# Engineering an antibody Fv against ribosomal silencing factor RsfS

The target is the bacterial ribosomal silencing factor RsfS: MTPMEKARLCLATILERKAVDPVLLHVEGLTTVADYFLITGGNSTRQVQAISRHLQRTLKDKGVKAYGVEGEQEGRWVLLDYGEVVIHVFYQPVREFYDLEGLWVEAPEVSLET

The starting Fv has a heavy chain (HC) and a light chain (LC), each numbered sequentially: VH: QVQLQESGPGLVKPSETLSLTCTVSGFSRTSDLVHWVRQAPGKGLEWLGVILLYDPTKYNTPFTSRLTISVDTSKNQFSLKLSSVTAADTAVYYCARGTLLFSYHWGQGTLVTVSS VL: EIVLTQSPDFQSVTPKEKVTITCRASQSVLDFLHWYQQKPDQSPKLLIKHATTLVSGIPSRFSGSGSGTDFTLTINSLEAEDAATYYCQQYRKNPLTFGQGTKLEIK

Predicted starting complex, target first:
Amino acid sequence: MTPMEKARLCLATILERKAVDPVLLHVEGLTTVADYFLITGGNSTRQVQAISRHLQRTLKDKGVKAYGVEGEQEGRWVLLDYGEVVIHVFYQPVREFYDLEGLWVEAPEVSLET
Amino acid sequence: QVQLQESGPGLVKPSETLSLTCTVSGFSRTSDLVHWVRQAPGKGLEWLGVILLYDPTKYNTPFTSRLTISVDTSKNQFSLKLSSVTAADTAVYYCARGTLLFSYHWGQGTLVTVSS
Amino acid sequence: EIVLTQSPDFQSVTPKEKVTITCRASQSVLDFLHWYQQKPDQSPKLLIKHATTLVSGIPSRFSGSGSGTDFTLTINSLEAEDAATYYCQQYRKNPLTFGQGTKLEIK
Repeated sequence: MTPMEKARLCLATILERKAVDPVLLHVEGLTTVADYFLITGGNSTRQVQAISRHLQRTLKDKGVKAYGVEGEQEGRWVLLDYGEVVIHVFYQPVREFYDLEGLWVEAPEVSLET
Repeated sequence: QVQLQESGPGLVKPSETLSLTCTVSGFSRTSDLVHWVRQAPGKGLEWLGVILLYDPTKYNTPFTSRLTISVDTSKNQFSLKLSSVTAADTAVYYCARGTLLFSYHWGQGTLVTVSS
Repeated sequence: EIVLTQSPDFQSVTPKEKVTITCRASQSVLDFLHWYQQKPDQSPKLLIKHATTLVSGIPSRFSGSGSGTDFTLTINSLEAEDAATYYCQQYRKNPLTFGQGTKLEIK
């Protein structure tokens, strides 16, 4: 599975739980952490948790394991590390504070069209 | 086990650059947010900024022109540089490990005095 | 920036009494507020996160309440070891800001 294919799978999966305003950033060459950042949110901490759990279940069923998951119990900022793809799921008011996509102004946004 | 240790000079002359390091043991790729906070003698706490391991940094807005927070992942070291210091920058400087939202492991702090 | 105003600035208290410390934000911070304890010559320690959630390992005599602009830290049955300065902190907007602190001393 290519990094882009993994990123698209993550995107499709979070949308099944009505993830809010997803943004996919191509960060290859700007950092060594990942090739893509997927940034999204939920309108409640429970929705954030549901997005995170659904993502993990779907990827596990396809043999893709997370290297780490943080913040899921609180549901305010969940970070899911899938290696080439790092997913950030925010409770939307927390997203407004951090503005992660604004910190990566040099990263191209990837089209969300399938 | 997480431990944080601040280090740097105790005395800095006005107009020079204050430079501190914070060494964090037990660091992880995705969980290491480091905050910098200072406390002037007899005063309250002032947040300076936070950095993820993979940069970028979020700063307290008044400091954006003078403050640089950085990380050297090969040494597990976080650095703070504050340029053009005055006596108002005299404080105990803390580094603290935590999430974006709160800090749960604090260093012991190091006093920096700005004086001629 | 969001200004947090604590009340009182200082309180002399007797062990076993109930103590209430307030924090008022200049604009709504939702529940994006933490409480820290700082004992003399020590670094701050997180007590309460997200206005009401007690941090693991903190004694149950501590509690937090409120949302929006008005927040309260309560110590039920104060103990001598609770003599410290208490700070609220908001994370709703950059910059993160702290209240000015409330110093509790044992009478």

None of these binders has been made or tested, so all structures and binding effects are predictions.

## Design 1: HC L101D

When HC L101D is introduced, the predicted complex is much tighter. In CDR-H3, the leucine lies against target R76, whereas the aspartate rests on target G71 and E74. HC F102 takes over the contact with R76 and LC R92 reaches target P93, while HC R29 loses its bonds to target V33 and D81, and HC T30 leaves target L79. These mixed changes do not readily explain so large a gain. The variant becomes the parent sequence.

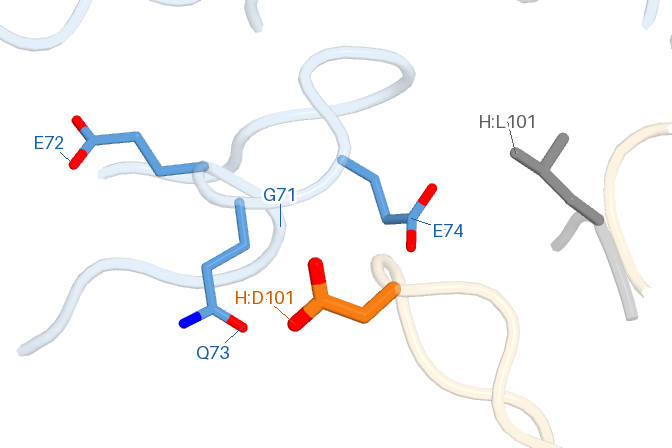
HC L101D beside target G71, E72, Q73 and E74, with the old side chain in gray (overlaid on the new pose), the new one in orange and target residues in blue. These views use one predicted model apiece and draw its polar contacts as dashes; the discussion ignores those that don't recur across predictions.

## Design 2: HC F102Y

Compared with the parent sequence, HC F102Y ranks about equally for predicted binding. The tyrosine keeps this CDR-H3 position against target R76 and also touches target E74. HC D101 gains a hydrogen bond to the E74 backbone but lies near that residue's negative charge, so the effects may cancel. The mutation is not kept.

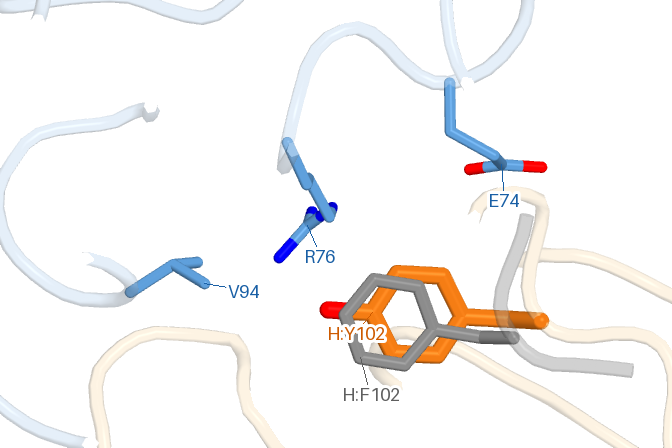
HC F102Y with target E74, R76 and V94.

## Design 3: HC L52R

Once it carries HC L52R, the Fv is predicted to bind more tightly. Leucine and arginine both sit against target W77 from CDR-H2, but with arginine, HC D55 gains a hydrogen bond to target Y98 and HC K58 meets target L103. Arginine often pairs well with aromatic rings, although here the benefit may come from how the surrounding loop settles. The mutation joins the parent sequence.

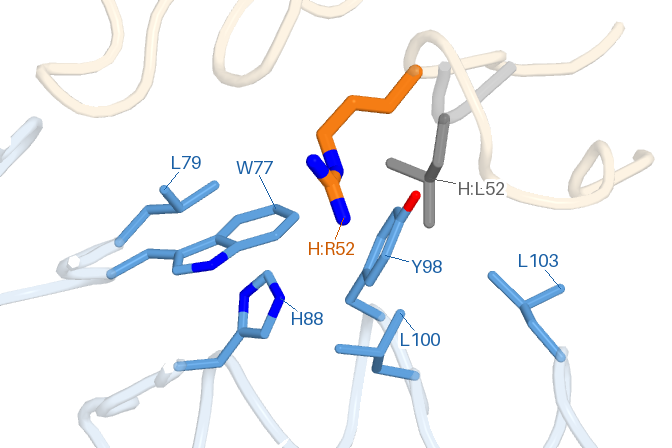
HC L52R among target W77, Y98, L100 and L103.

## Design 4: LC R92L

If the Fv acquires LC R92L, the complex is expected to be far less stable. The CDR-L3 arginine lies along target P93 and forms a salt bridge with target E96. Leucine only grazes target P93 and F97, and elsewhere HC S31 loses its hydrogen bond to target E70. The missing charge pair is a likely cause, and the arginine stays.

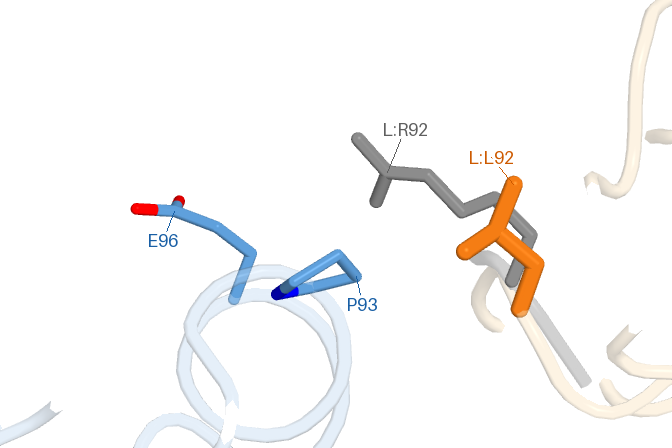
LC R92L near target P93 and E96.

## Design 5: HC R52Y

Grafting HC R52Y onto the parent sequence greatly loosens its modelled grip. Tyrosine keeps the contact with target W77 and adds target Y98 and L103. However, HC D55 loses its hydrogen bonds to target Y98 and W104, and HC K58 loses its bond to the Y98 backbone. The rigid ring seems to gain its packing at its neighbors' expense, and HC R52 is retained.

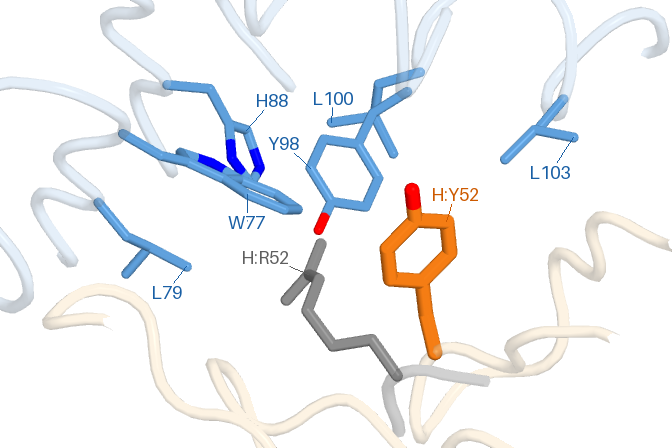
HC R52Y with target W77, Y98 and L103.

## Design 6: HC D55M

In a word, the prediction for HC D55M is worse, and by a wide margin. The CDR-H2 aspartate hydrogen-bonds to target Y98 and W104, while methionine instead leans on target L100. HC K58 also loses its backbone bond to target Y98 and its contact with target L103. New nonpolar contact apparently cannot repay the lost polar bonds, so the aspartate remains.

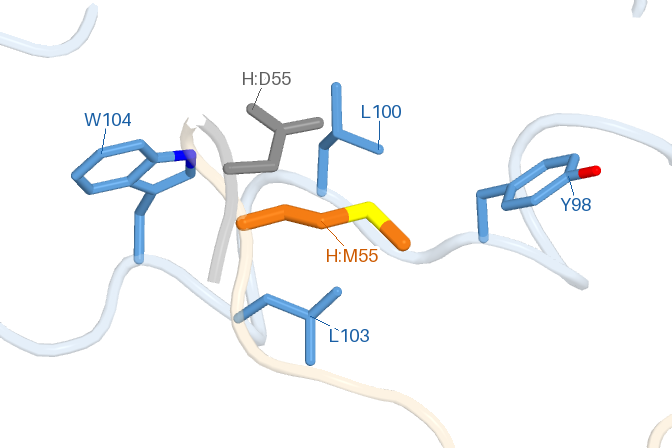
HC D55M among target Y98, L100, L103 and W104.

## Design 7: HC Y54L

When HC Y54L is introduced, the computed complex is weaker. Either side chain at this CDR-H2 position touches target V33, and nothing else shifts, so the contacts leave the loss unexplained. A broad ring may simply cover this surface better. The tyrosine is kept.

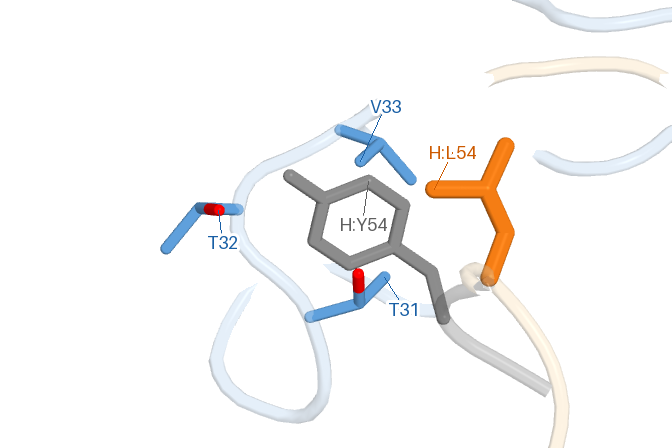
HC Y54L beside target T31, T32 and V33.

## Design 8: HC P56M

Set against the parent sequence, HC P56M ranks far lower for predicted binding. Proline nestles against target L103 and W104, whereas methionine contacts target Y98 and L103. HC Y54 gains target F37 and H88 as partners, but the HC D55 hydrogen bonds disappear and HC L33 leaves target W77. Proline restricts the backbone and may hold CDR-H2 in a suitable shape, and it stays in place.

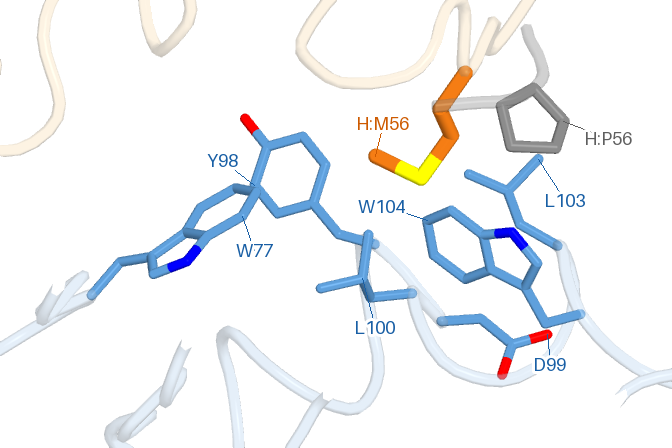
HC P56M with target W77, Y98, L103 and W104.

## Design 9: LC F32Y

With LC F32Y in place, the Fv is predicted to bind much more loosely. Both rings lie against target Y91, P93 and V94 from CDR-L1, so the contacts offer no explanation. One possibility is that the added hydroxyl is crowded, or buried without a partner. The parent sequence keeps phenylalanine.

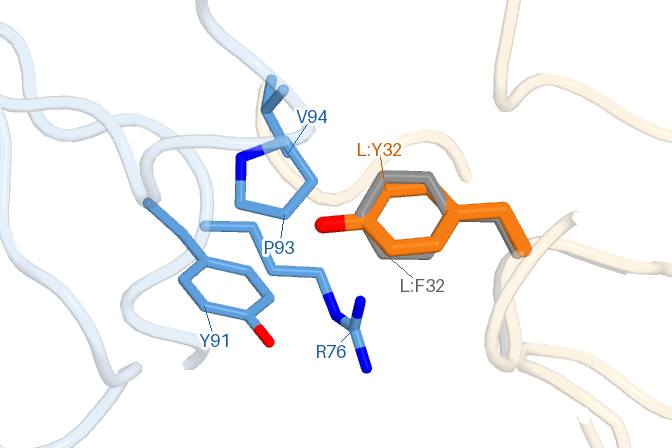
LC F32Y near target R76, Y91, P93 and V94.

## Design 10: HC D55H

Should the Fv acquire HC D55H, the complex is expected to be much less stable. Histidine rests against target F37 and W104 but does not reproduce the aspartate's hydrogen bonds to target Y98 and W104. A new bond from the HC Y54 backbone to target T31 does not appear to compensate. Polarity alone seems insufficient here, and the mutation is dropped.

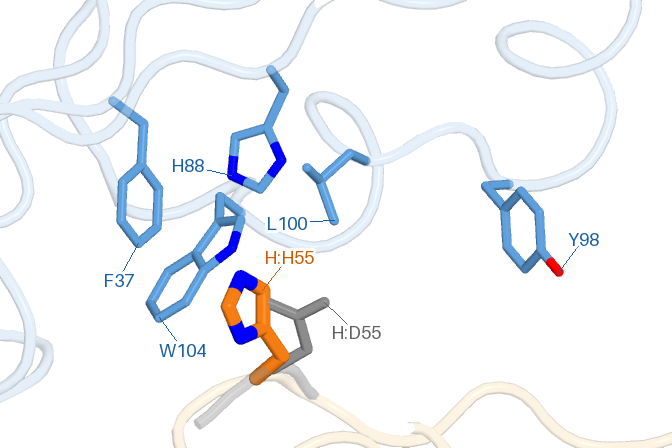
HC D55H among target F37, Y98 and W104.

## Design 11: HC D55L

Adding HC D55L to the parent sequence sharply weakens its predicted hold on the target. Leucine is close to aspartate in shape, but it trades the hydrogen bonds for contact with target W77 and L100. HC P56 loses target W104, while HC K58 swaps its backbone bond to target Y98 for a salt bridge with target D99. As with methionine and histidine, the likely cost is the missing carboxylate, so HC D55 stays.

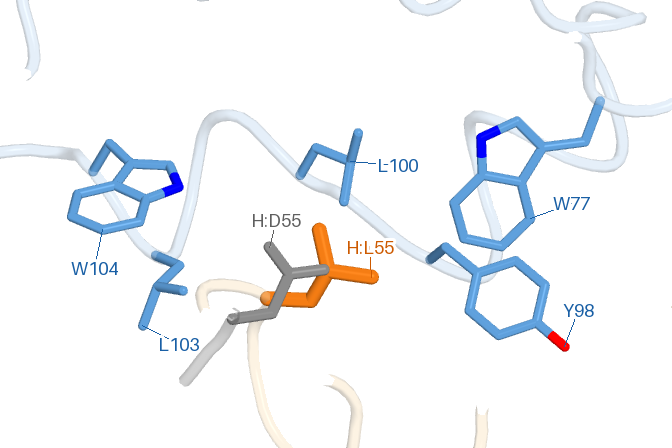
HC D55L with target W77, Y98, L100 and W104.

## Design 12: HC P56R

Summed up briefly, HC P56R is predicted to be much worse. Arginine preserves the proline's contacts with target L103 and W104, and adds a hydrogen bond to the L103 backbone and a salt bridge with target E106. Only the contact between HC K58 and target L103 is lost, which hardly accounts for the result. As with methionine, losing proline's backbone constraint may be the cause. The mutation is set aside.

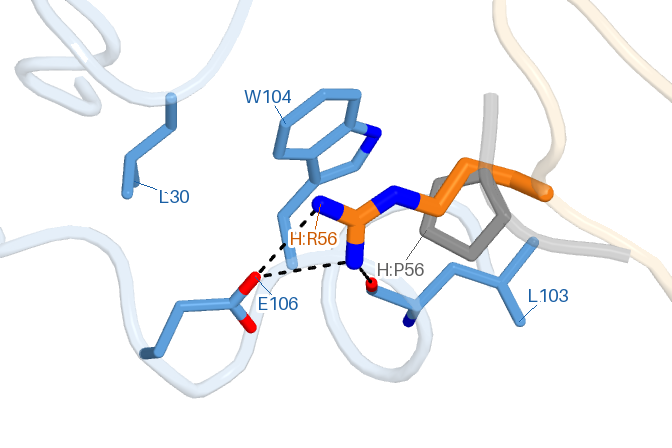
HC P56R near target L103, W104 and E106.

## Design 13: HC K58L

When HC K58L is introduced, the modelled complex is tighter. The CDR-H2 lysine touches target Y98 and L103 and hydrogen-bonds to the Y98 backbone. Leucine gives up that bond, keeps the packing and adds target F97, while HC F102 picks up target E74. This largely nonpolar patch probably suits a hydrophobic side chain better than a charged one. The mutation enters the parent sequence.

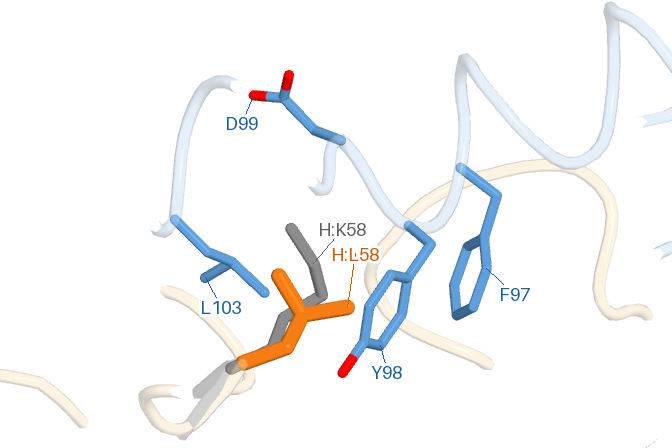
HC K58L beside target F97, Y98, D99 and L103.

## Design 14: HC R52I

Relative to the parent sequence, HC R52I ranks lower for predicted binding. The shorter, branched isoleucine loses target W77 and only brushes target Y98 and L100. The hydrogen bond from HC D55 to target Y98 is absent, as it is with leucine or tyrosine at this position. This suggests that arginine supports that bond, and HC R52 remains.

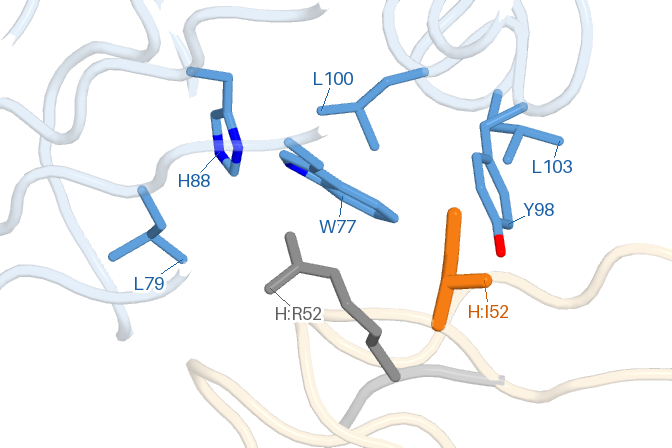
HC R52I among target W77, Y98 and L100.

## Design 15: HC L58D

Once HC L58D is made, the Fv is expected to bind far more loosely. Leucine spans target F97, Y98 and L103, but aspartate reaches only L103. HC F102 also moves from target E74 and R76 to target W77 and F97. A short, charged side chain is presumably costly to bury on this patch, consistent with leucine's advantage over lysine. The leucine is retained.

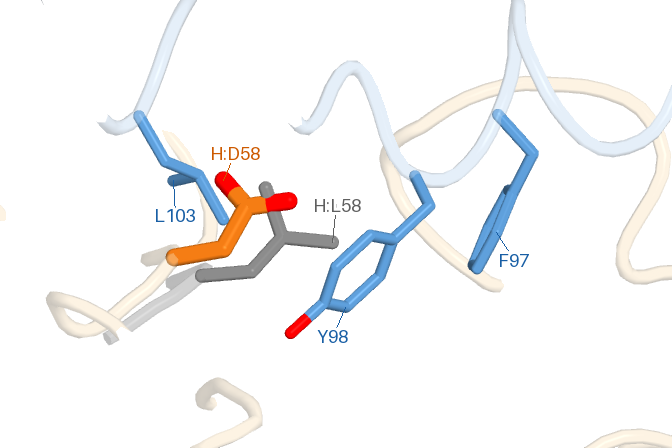
HC L58D with target F97, Y98 and L103.

## The resulting Fv

The best sequence is that of design 13, which combines HC L52R, K58L and L101D. It is predicted to bind far better than the starting Fv, and its interface is modelled with confidence.

Its sequence is: VH: QVQLQESGPGLVKPSETLSLTCTVSGFSRTSDLVHWVRQAPGKGLEWLGVIRLYDPTLYNTPFTSRLTISVDTSKNQFSLKLSSVTAADTAVYYCARGTLDFSYHWGQGTLVTVSS VL: EIVLTQSPDFQSVTPKEKVTITCRASQSVLDFLHWYQQKPDQSPKLLIKHATTLVSGIPSRFSGSGSGTDFTLTINSLEAEDAATYYCQQYRKNPLTFGQGTKLEIK

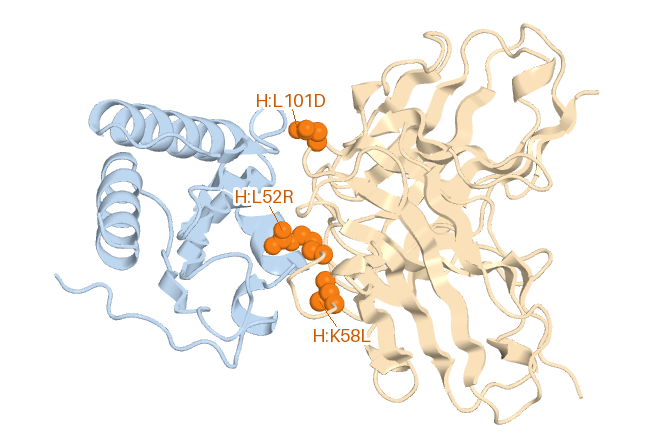
The whole final complex, with RsfS in pale blue, the Fv in pale orange and the side chains changed by HC L52R, K58L and L101D as orange spheres.

## What RsfS wants from a binder

The predictions favor a CDR-H2 that combines specific hydrogen bonds with nonpolar packing. Aspartate at HC 55 bonds to target Y98 and W104, apparently helped by arginine at HC 52 lying on target W77. Tyrosine at HC 54 covers target V33, proline at HC 56 fits target L103 and W104, and leucine at HC 58 spans target F97, Y98 and L103.

Elsewhere, they favor aspartate over leucine at HC 101, and accept either phenylalanine or tyrosine at HC 102 against target R76. The light chain fares best with phenylalanine at LC 32 against target Y91, P93 and V94, and arginine at LC 92 opposite target E96.

The models argue against replacing HC D55 or P56, placing a charge at HC 58, removing the charge at LC 92 or adding a hydroxyl at LC 32. Extra contacts alone are a poor guide, since HC R52Y and P56R each gain partners yet are predicted to bind far more weakly.